The starting design is a nanobody of 116 residues that lies across strands and neighbouring loops of its target, a phosphoesterase from Eubacteriaceae. All structures and effects here are computational predictions, and real binding may differ.

Target: MASMKRIGVVSDSHGNIMNLQNAVLAMGEVDAIFHLGDYVRDAKKINVWSKVPVYWIRGNCDMGDSEGVELAKIKIAGKTIMACHGHLFGVKQDLAPLLCRGMEEKVDAVLFGHTHHTFIGEEEGILLLNPGALIGGHYSDAPSYAIVTIDRDEIAGEIHSLNQ

Starting nanobody: QVQLVESGGGLVQPGGRLRLSCAASGFTISEYLMQWYRQSPGTERELVAAIQPLSDSTDYGDSVKGRFTISRDNAKTTVYLEMNSLKPEDTATYYCSARDPDDRYWGRGTQVTVSS

Here is the predicted structure of the unmutated complex.
Amino acid sequence: MASMKRIGVVSDSHGNIMNLQNAVLAMGEVDAIFHLGDYVRDAKKINVWSKVPVYWIRGNCDMGDSEGVELAKIKIAGKTIMACHGHLFGVKQDLAPLLCRGMEEKVDAVLFGHTHHTFIGEEEGILLLNPGALIGGHYSDAPSYAIVTIDRDEIAGEIHSLNQ
Amino acid sequence: QVQLVESGGGLVQPGGRLRLSCAASGFTISEYLMQWYRQSPGTERELVAAIQPLSDSTDYGDSVKGRFTISRDNAKTTVYLEMNSLKPEDTATYYCSARDPDDRYWGRGTQVTVSS
Repeated sequence: MASMKRIGVVSDSHGNIMNLQNAVLAMGEVDAIFHLGDYVRDAKKINVWSKVPVYWIRGNCDMGDSEGVELAKIKIAGKTIMACHGHLFGVKQDLAPLLCRGMEEKVDAVLFGHTHHTFIGEEEGILLLNPGALIGGHYSDAPSYAIVTIDRDEIAGEIHSLNQ
Repeated sequence: QVQLVESGGGLVQPGGRLRLSCAASGFTISEYLMQWYRQSPGTERELVAAIQPLSDSTDYGDSVKGRFTISRDNAKTTVYLEMNSLKPEDTATYYCSARDPDDRYWGRGTQVTVSS
């Protein structure tokens, strides 16, 4: 029987380790976690709470950090997921460049951050997902994370708000 | 088809050093969470060191922090554990593990014995 894969997605923690911890604990059992950057160094703490693979992405505030990558392409359960912070694709203005890159790379999903706003959409058969930010306070609305599920030939995303 | 083979274990005196190797075949280690675990008889396996996929970010168990170093050579498909300032408490079978979101693999282990 093919098992469903659950993938945790967080972004833009900006040093708020408490919200990061709460998100990792709230997402429950997952097969991997993506931290989409700002700050990539916060992702180091995830393995205190979860022993799954963590894919570290560098954001615009992570310049000079040698940890993580700017863009990752990972195959999970037959689906290909592209992850980046989004700042290099101008995601605050337009998602078309990011979508074009996803089409070029022939991916099933693109995970991005940077905007501090949640997003779920599908274009050209590609799931586009932004988990929102974990920083909280004046910088964004409620802190949030996402779960991407892969079940057989279907990939879908859900956004979850922290604090109820 | 996927195999992990540990080597480099042995008998060493307290204060000594060893380097363990984990040779991987059948996959690309750069996309895997590579870990070293250890186990003494009558205990559960304990995480010793980890190196994350797609980065050189490392993590260590508290009892080995500052003494052990994990590293990875993607071209040779090999993961290393440099063990310095060895103590009798480090005596164990050391296992290499590779994990991605789909699969987890274990090596058969290599024995490290620290004894005067």

Numbering is sequential along each chain, not by an antibody scheme. In CDR1, Leu33 rests against target Pro53. In CDR2, Gln52 hydrogen-bonds to target Asn47 and the Val54 backbone, the nanobody's own Pro53 and Leu54 lie against target Tyr55, and Ser57 meets target Trp56 and Glu67. In CDR3, Arg99 runs along target residues 51 to 53, Pro101 nestles among target Asp31, Ala32, Tyr55 and Ile76, and Asp102 reaches target Ile76 and Ala77. Each mutant is built on, and compared with, the best design so far, called the baseline.

## Pro53 and Ser55

Tyrosine in place of both Pro53 and Ser55 is predicted to be severely damaging. The proline lies against target Tyr55, while the serine only grazes target Glu67 and Gly68. The mutant cannot be placed reliably, so crowding by the large rings is only a possible explanation.

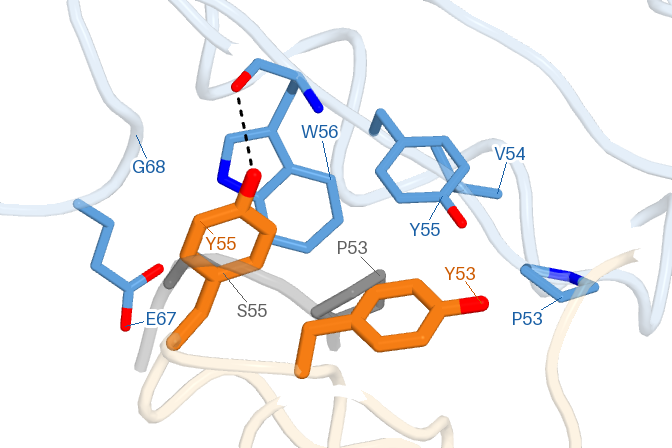
Tyrosines (orange) in place of nanobody Pro53 and Ser55 (gray), with target Tyr55, Trp56 and Glu67 (blue). In every panel, a dashed line is a polar contact in that particular model; a bond that most other predictions lack is treated as absent in the text.

## Leu54 and Pro101

Isoleucine in place of Leu54, with alanine in place of Pro101, is predicted to be tolerated, leaving the baseline unchanged. Isoleucine keeps target Tyr55 and adds Val69. Alanine retains only target Asp31 and Ile76, but nanobody Asp102 takes over its backbone hydrogen bond to target Lys5. Gains and losses may cancel.

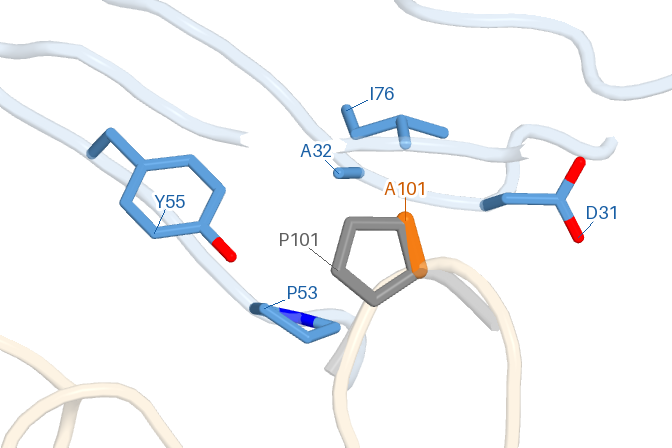
Alanine in place of Pro101, with target Asp31, Ala32, Tyr55 and Ile76.

## Asp59 and Asp102

With tyrosine in place of both Asp59 and Asp102, computed binding goes down sharply. Asp59 hardly reaches target Asn47, whereas Asp102 hydrogen-bonds to the backbone of target Ala77. A bulky ring may not reproduce that bond, though no dependable complex emerges to show it.

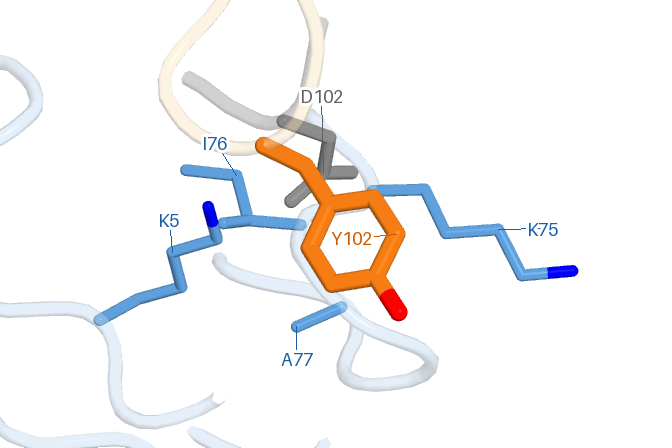
Tyrosine in place of Asp102, with target Lys5, Ile76 and Ala77.

## Asp59 and Asp102 revisited

Serine in place of Asp59 and glutamate in place of Asp102 are together expected to hurt. Serine remains marginal. Glutamate preserves the bond to target Ala77 but leaves Ile76, suggesting that length matters as well as charge. Nanobody Ser57 also loses its backbone hydrogen bond to target Glu67.

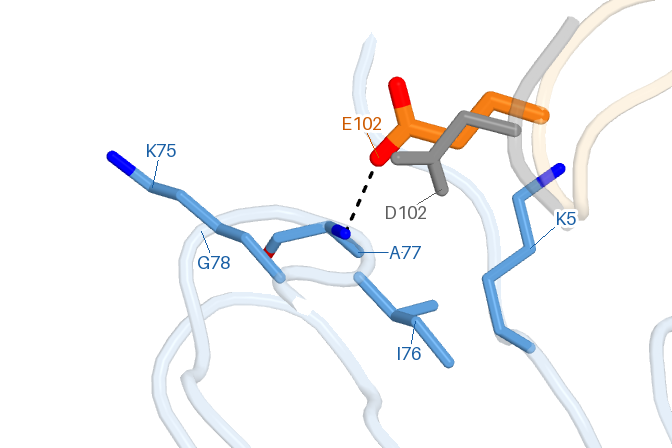
Glutamate in place of Asp102, with target Ile76 and Ala77.

## Asp56

Glycine in place of Asp56 is expected to help, and it enters the baseline. The aspartate brushes target Glu67, while glycine makes no lasting contact. Removing a negative charge near another, or freeing the backbone, may explain the gain. Nanobody Leu33 and Leu47 now reach target Val52 and Lys51 respectively, although Ser57 loses its bond to target Glu67.

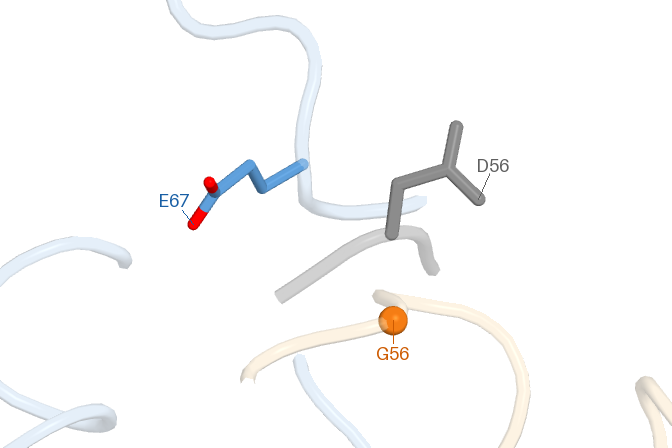
Glycine in place of Asp56, with target Glu67.

## Leu33 and Gln52

Threonine in place of Leu33, with arginine in place of Gln52, is predicted to be very damaging. Leu33 covers target Val52 and Pro53, and Gln52 hydrogen-bonds to target Asn47 and Val54. Disrupting either set of contacts could explain why the mutant finds no convincing position.

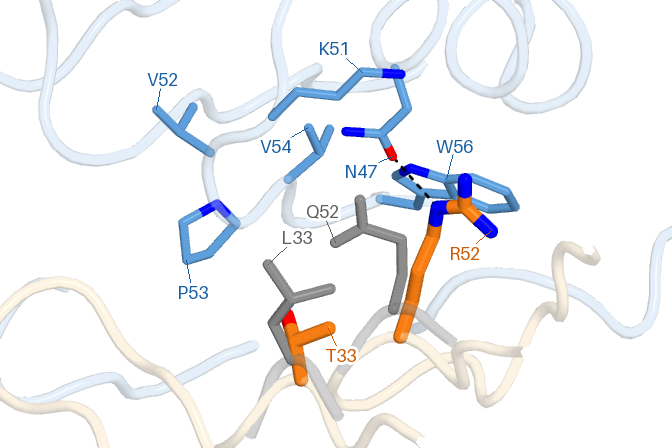
Threonine in place of Leu33 and arginine in place of Gln52, with target Asn47, Pro53 and Val54.

## Ser57 and Asp100

Computed binding goes up with proline in place of Ser57 and serine in place of Asp100, and both are carried forward. Ser57 touches only target Trp56, but proline also reaches target Lys44 and may stiffen the loop. Position 100 stays peripheral while shedding a charge. Nanobody Glu31 gains contacts with target Tyr55 and Ile74, as the recent gains at Leu33 and Leu47 lapse. Neither mutation can be credited alone.

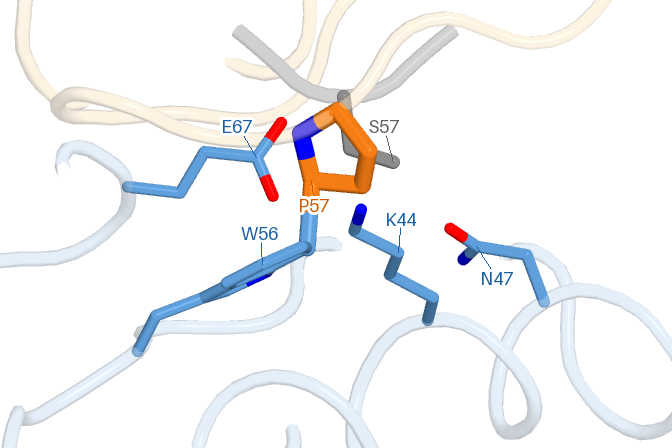
Proline in place of Ser57, with target Lys44 and Trp56.

## Pro101

Threonine in place of Pro101 is expected to hurt. It keeps the backbone hydrogen bond to target Lys5 and most neighbours, but loses target Tyr55. The compact proline ring probably fits this partly hydrophobic recess better than a branched, polar side chain.

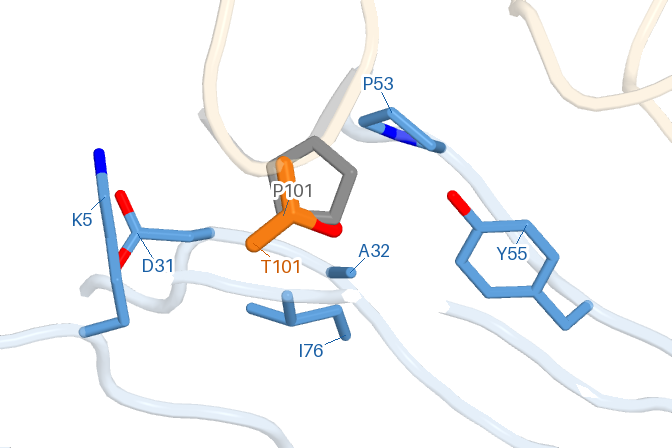
Threonine in place of Pro101, with target Lys5, Tyr55 and Ile76.

## Pro57 and Arg99

Aspartate in place of Pro57, with glutamine in place of Arg99, sends computed binding down. Aspartate loses target Lys44 and brings a like charge close to target Glu67. Glutamine, shorter than arginine, keeps target Pro53 but gives up Val52 and the hydrogen bond to the Lys51 backbone. Either could be responsible.

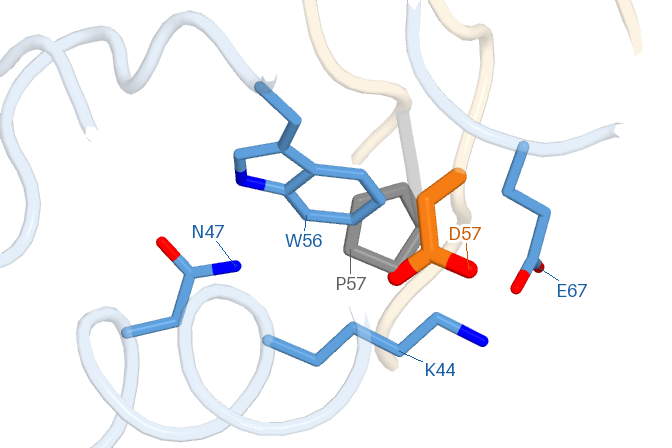
Aspartate in place of Pro57, with target Lys44, Trp56 and Glu67.

## Gly56 and Pro101

Leucine in place of Gly56 and glutamine in place of Pro101 are expected to hurt greatly. The glycine only skims target Trp56, while the proline is closely surrounded. Added bulk may be hard to accommodate, but the mutant's placement is too uncertain to tell.

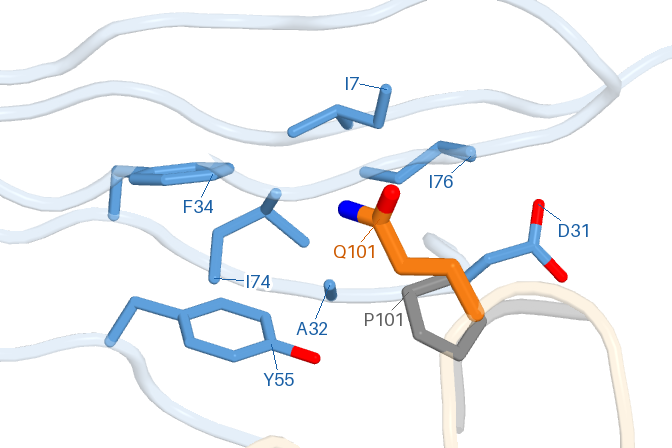
Glutamine in place of Pro101, overlaid on the baseline pose, with target Ala32, Tyr55 and Ile76.

## Asp59 and Pro101

Proline in place of Asp59, with phenylalanine in place of Pro101, is predicted to be highly damaging. In this baseline Asp59 forms a salt bridge with target Lys51, which proline cannot make, and phenylalanine may overfill the recess. No trustworthy structure distinguishes these explanations.

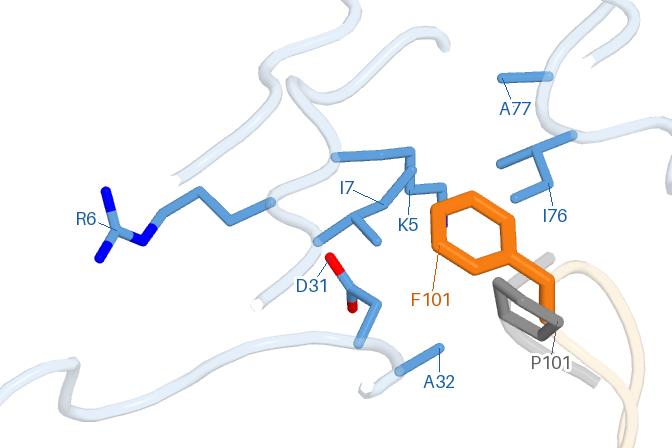
Phenylalanine in place of Pro101, with target Asp31, Ala32 and Ile76.

## Glu31 and Gln52

Computed binding goes down with aspartate in place of Glu31 and leucine in place of Gln52. The shorter acid keeps its backbone bond to target Tyr55 but no longer reaches Ile74. Leucine rests against target Val54 and Trp56, yet cannot supply glutamine's hydrogen bonds to target Asn47 and the Val52 and Val54 backbones. Both losses plausibly contribute.

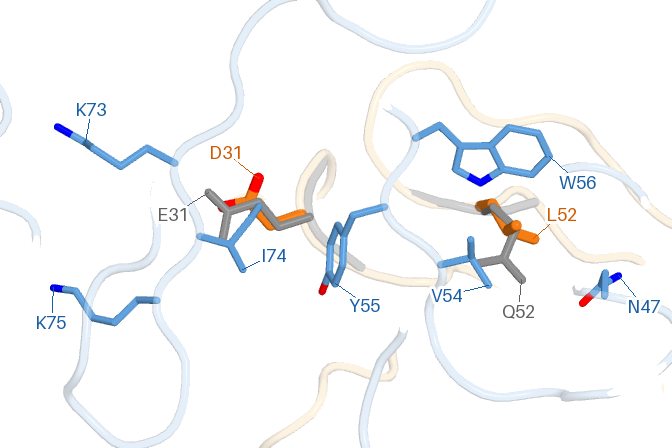
Aspartate in place of Glu31 and leucine in place of Gln52, with target Asn47, Val54 and Ile74.

## Pro53 and Arg99

Isoleucine in place of Pro53, with leucine in place of Arg99, is predicted to be damaging. Isoleucine holds target Tyr55 but loses target Pro53, while leucine forfeits target Val52 and the bond to Lys51. Nanobody Glu31 and Leu54 also part from target Tyr55, suggesting a wider disturbance.

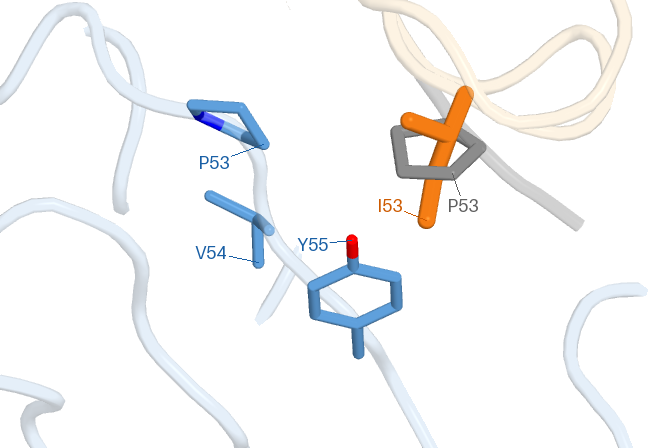
Isoleucine in place of nanobody Pro53, with target Pro53, Val54 and Tyr55.

## Arg99 and Asp102

With phenylalanine in place of Arg99 and leucine in place of Asp102, computed binding goes down steeply. Neither new side chain can make the original hydrogen bonds to the target backbone at Lys51 and Ala77, which may be why no clear binding arrangement appears.

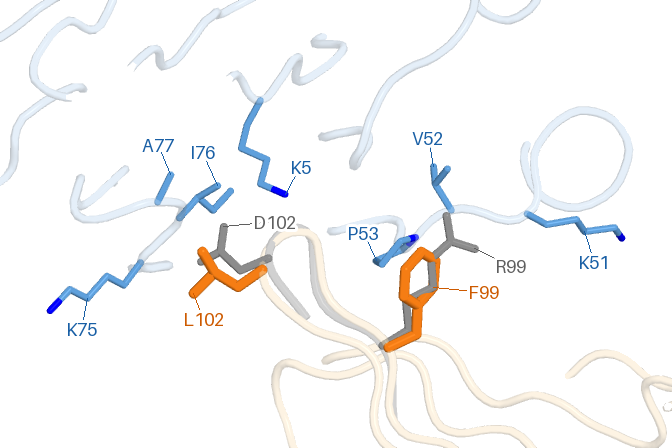
Phenylalanine in place of Arg99 and leucine in place of Asp102, with target Lys51, Pro53, Ile76 and Ala77.

## Pro101 revisited

Asparagine in place of Pro101 is expected to hurt severely, even as a lone mutation. Its contacts cannot be assigned with confidence, but a polar amide probably suits target Ala32, Tyr55 and Ile76 poorly, and the loop loses proline's constraint.

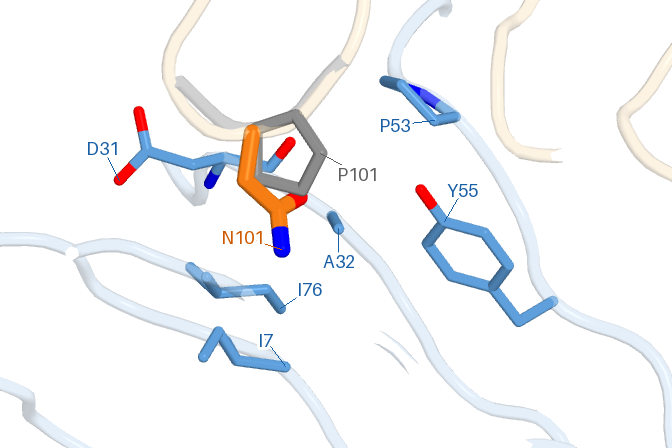
Asparagine in place of Pro101, overlaid on the baseline pose, with target Ala32, Tyr55 and Ile76.

## Ser30 and Ser55

Arginine in place of Ser30, with glutamine in place of Ser55, is predicted to be advantageous, and both join the baseline. Position 30 goes from no steady contact to grazing target Val69. Position 55 trades packing against target Glu67 and Gly68, and a backbone bond to the latter, for light touches. These contacts do not explain the gain. It may be indirect, since nanobody Leu54 acquires a backbone hydrogen bond to target Trp56, and Gln52 now meets target Pro53.

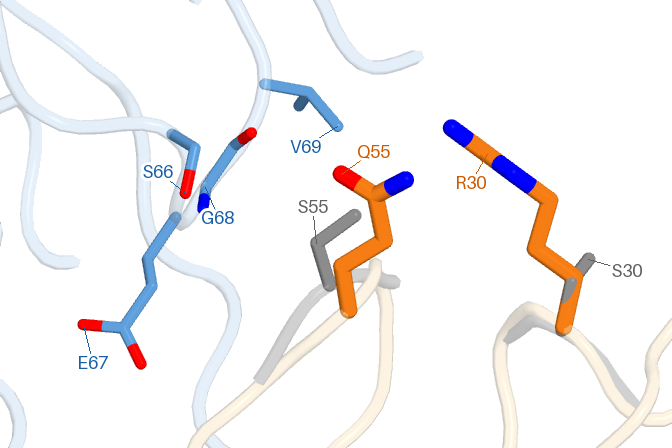
Arginine in place of Ser30 and glutamine in place of Ser55, with target Ser66 to Val69.

## The resulting design

The best design carries Arg30, Gln55, Gly56, Pro57 and Ser100. Its computed binding is far better than that of the start, and its interface is predicted with confidence.

Final nanobody: QVQLVESGGGLVQPGGRLRLSCAASGFTIREYLMQWYRQSPGTERELVAAIQPLQGPTDYGDSVKGRFTISRDNAKTTVYLEMNSLKPEDTATYYCSARSPDDRYWGRGTQVTVSS

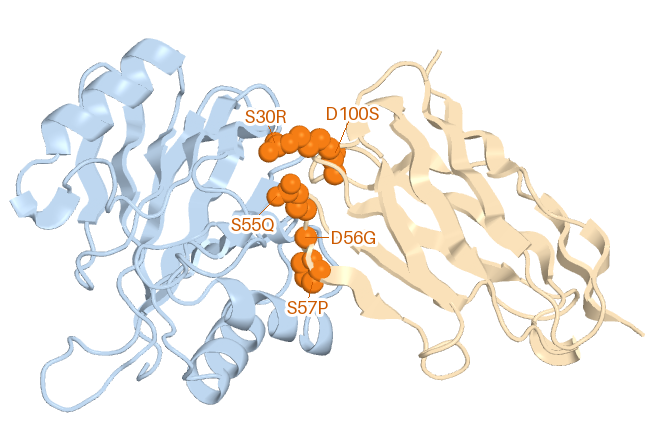
The final complex, with the target pale blue, the nanobody pale orange and side chains that differ from the start as orange spheres.

The predictions favor a binder that covers the target's stretch from Pro53 to Trp56 with compact, nonpolar side chains, here nanobody Leu33, Pro53, Leu54 and Pro57. Among them belong polar groups of suitable reach: Gln52, Arg99 and Asp102 for the target's backbone, and Asp59 for target Lys51. Glu31 adds contact with target Tyr55 and Ile74. These preferences are inferred largely from paired mutations.

The clearest evidence concerns nanobody positions 56 and 101. Glycine is preferred to aspartate at 56, near target Glu67. Proline is preferred to threonine or asparagine at 101, although alanine is tolerated alongside Ile54. The predictions weigh against acids close to target Glu67, polar or bulky residues at 101, and hydrophobic replacements for the side chains that hydrogen-bond to the target's backbone.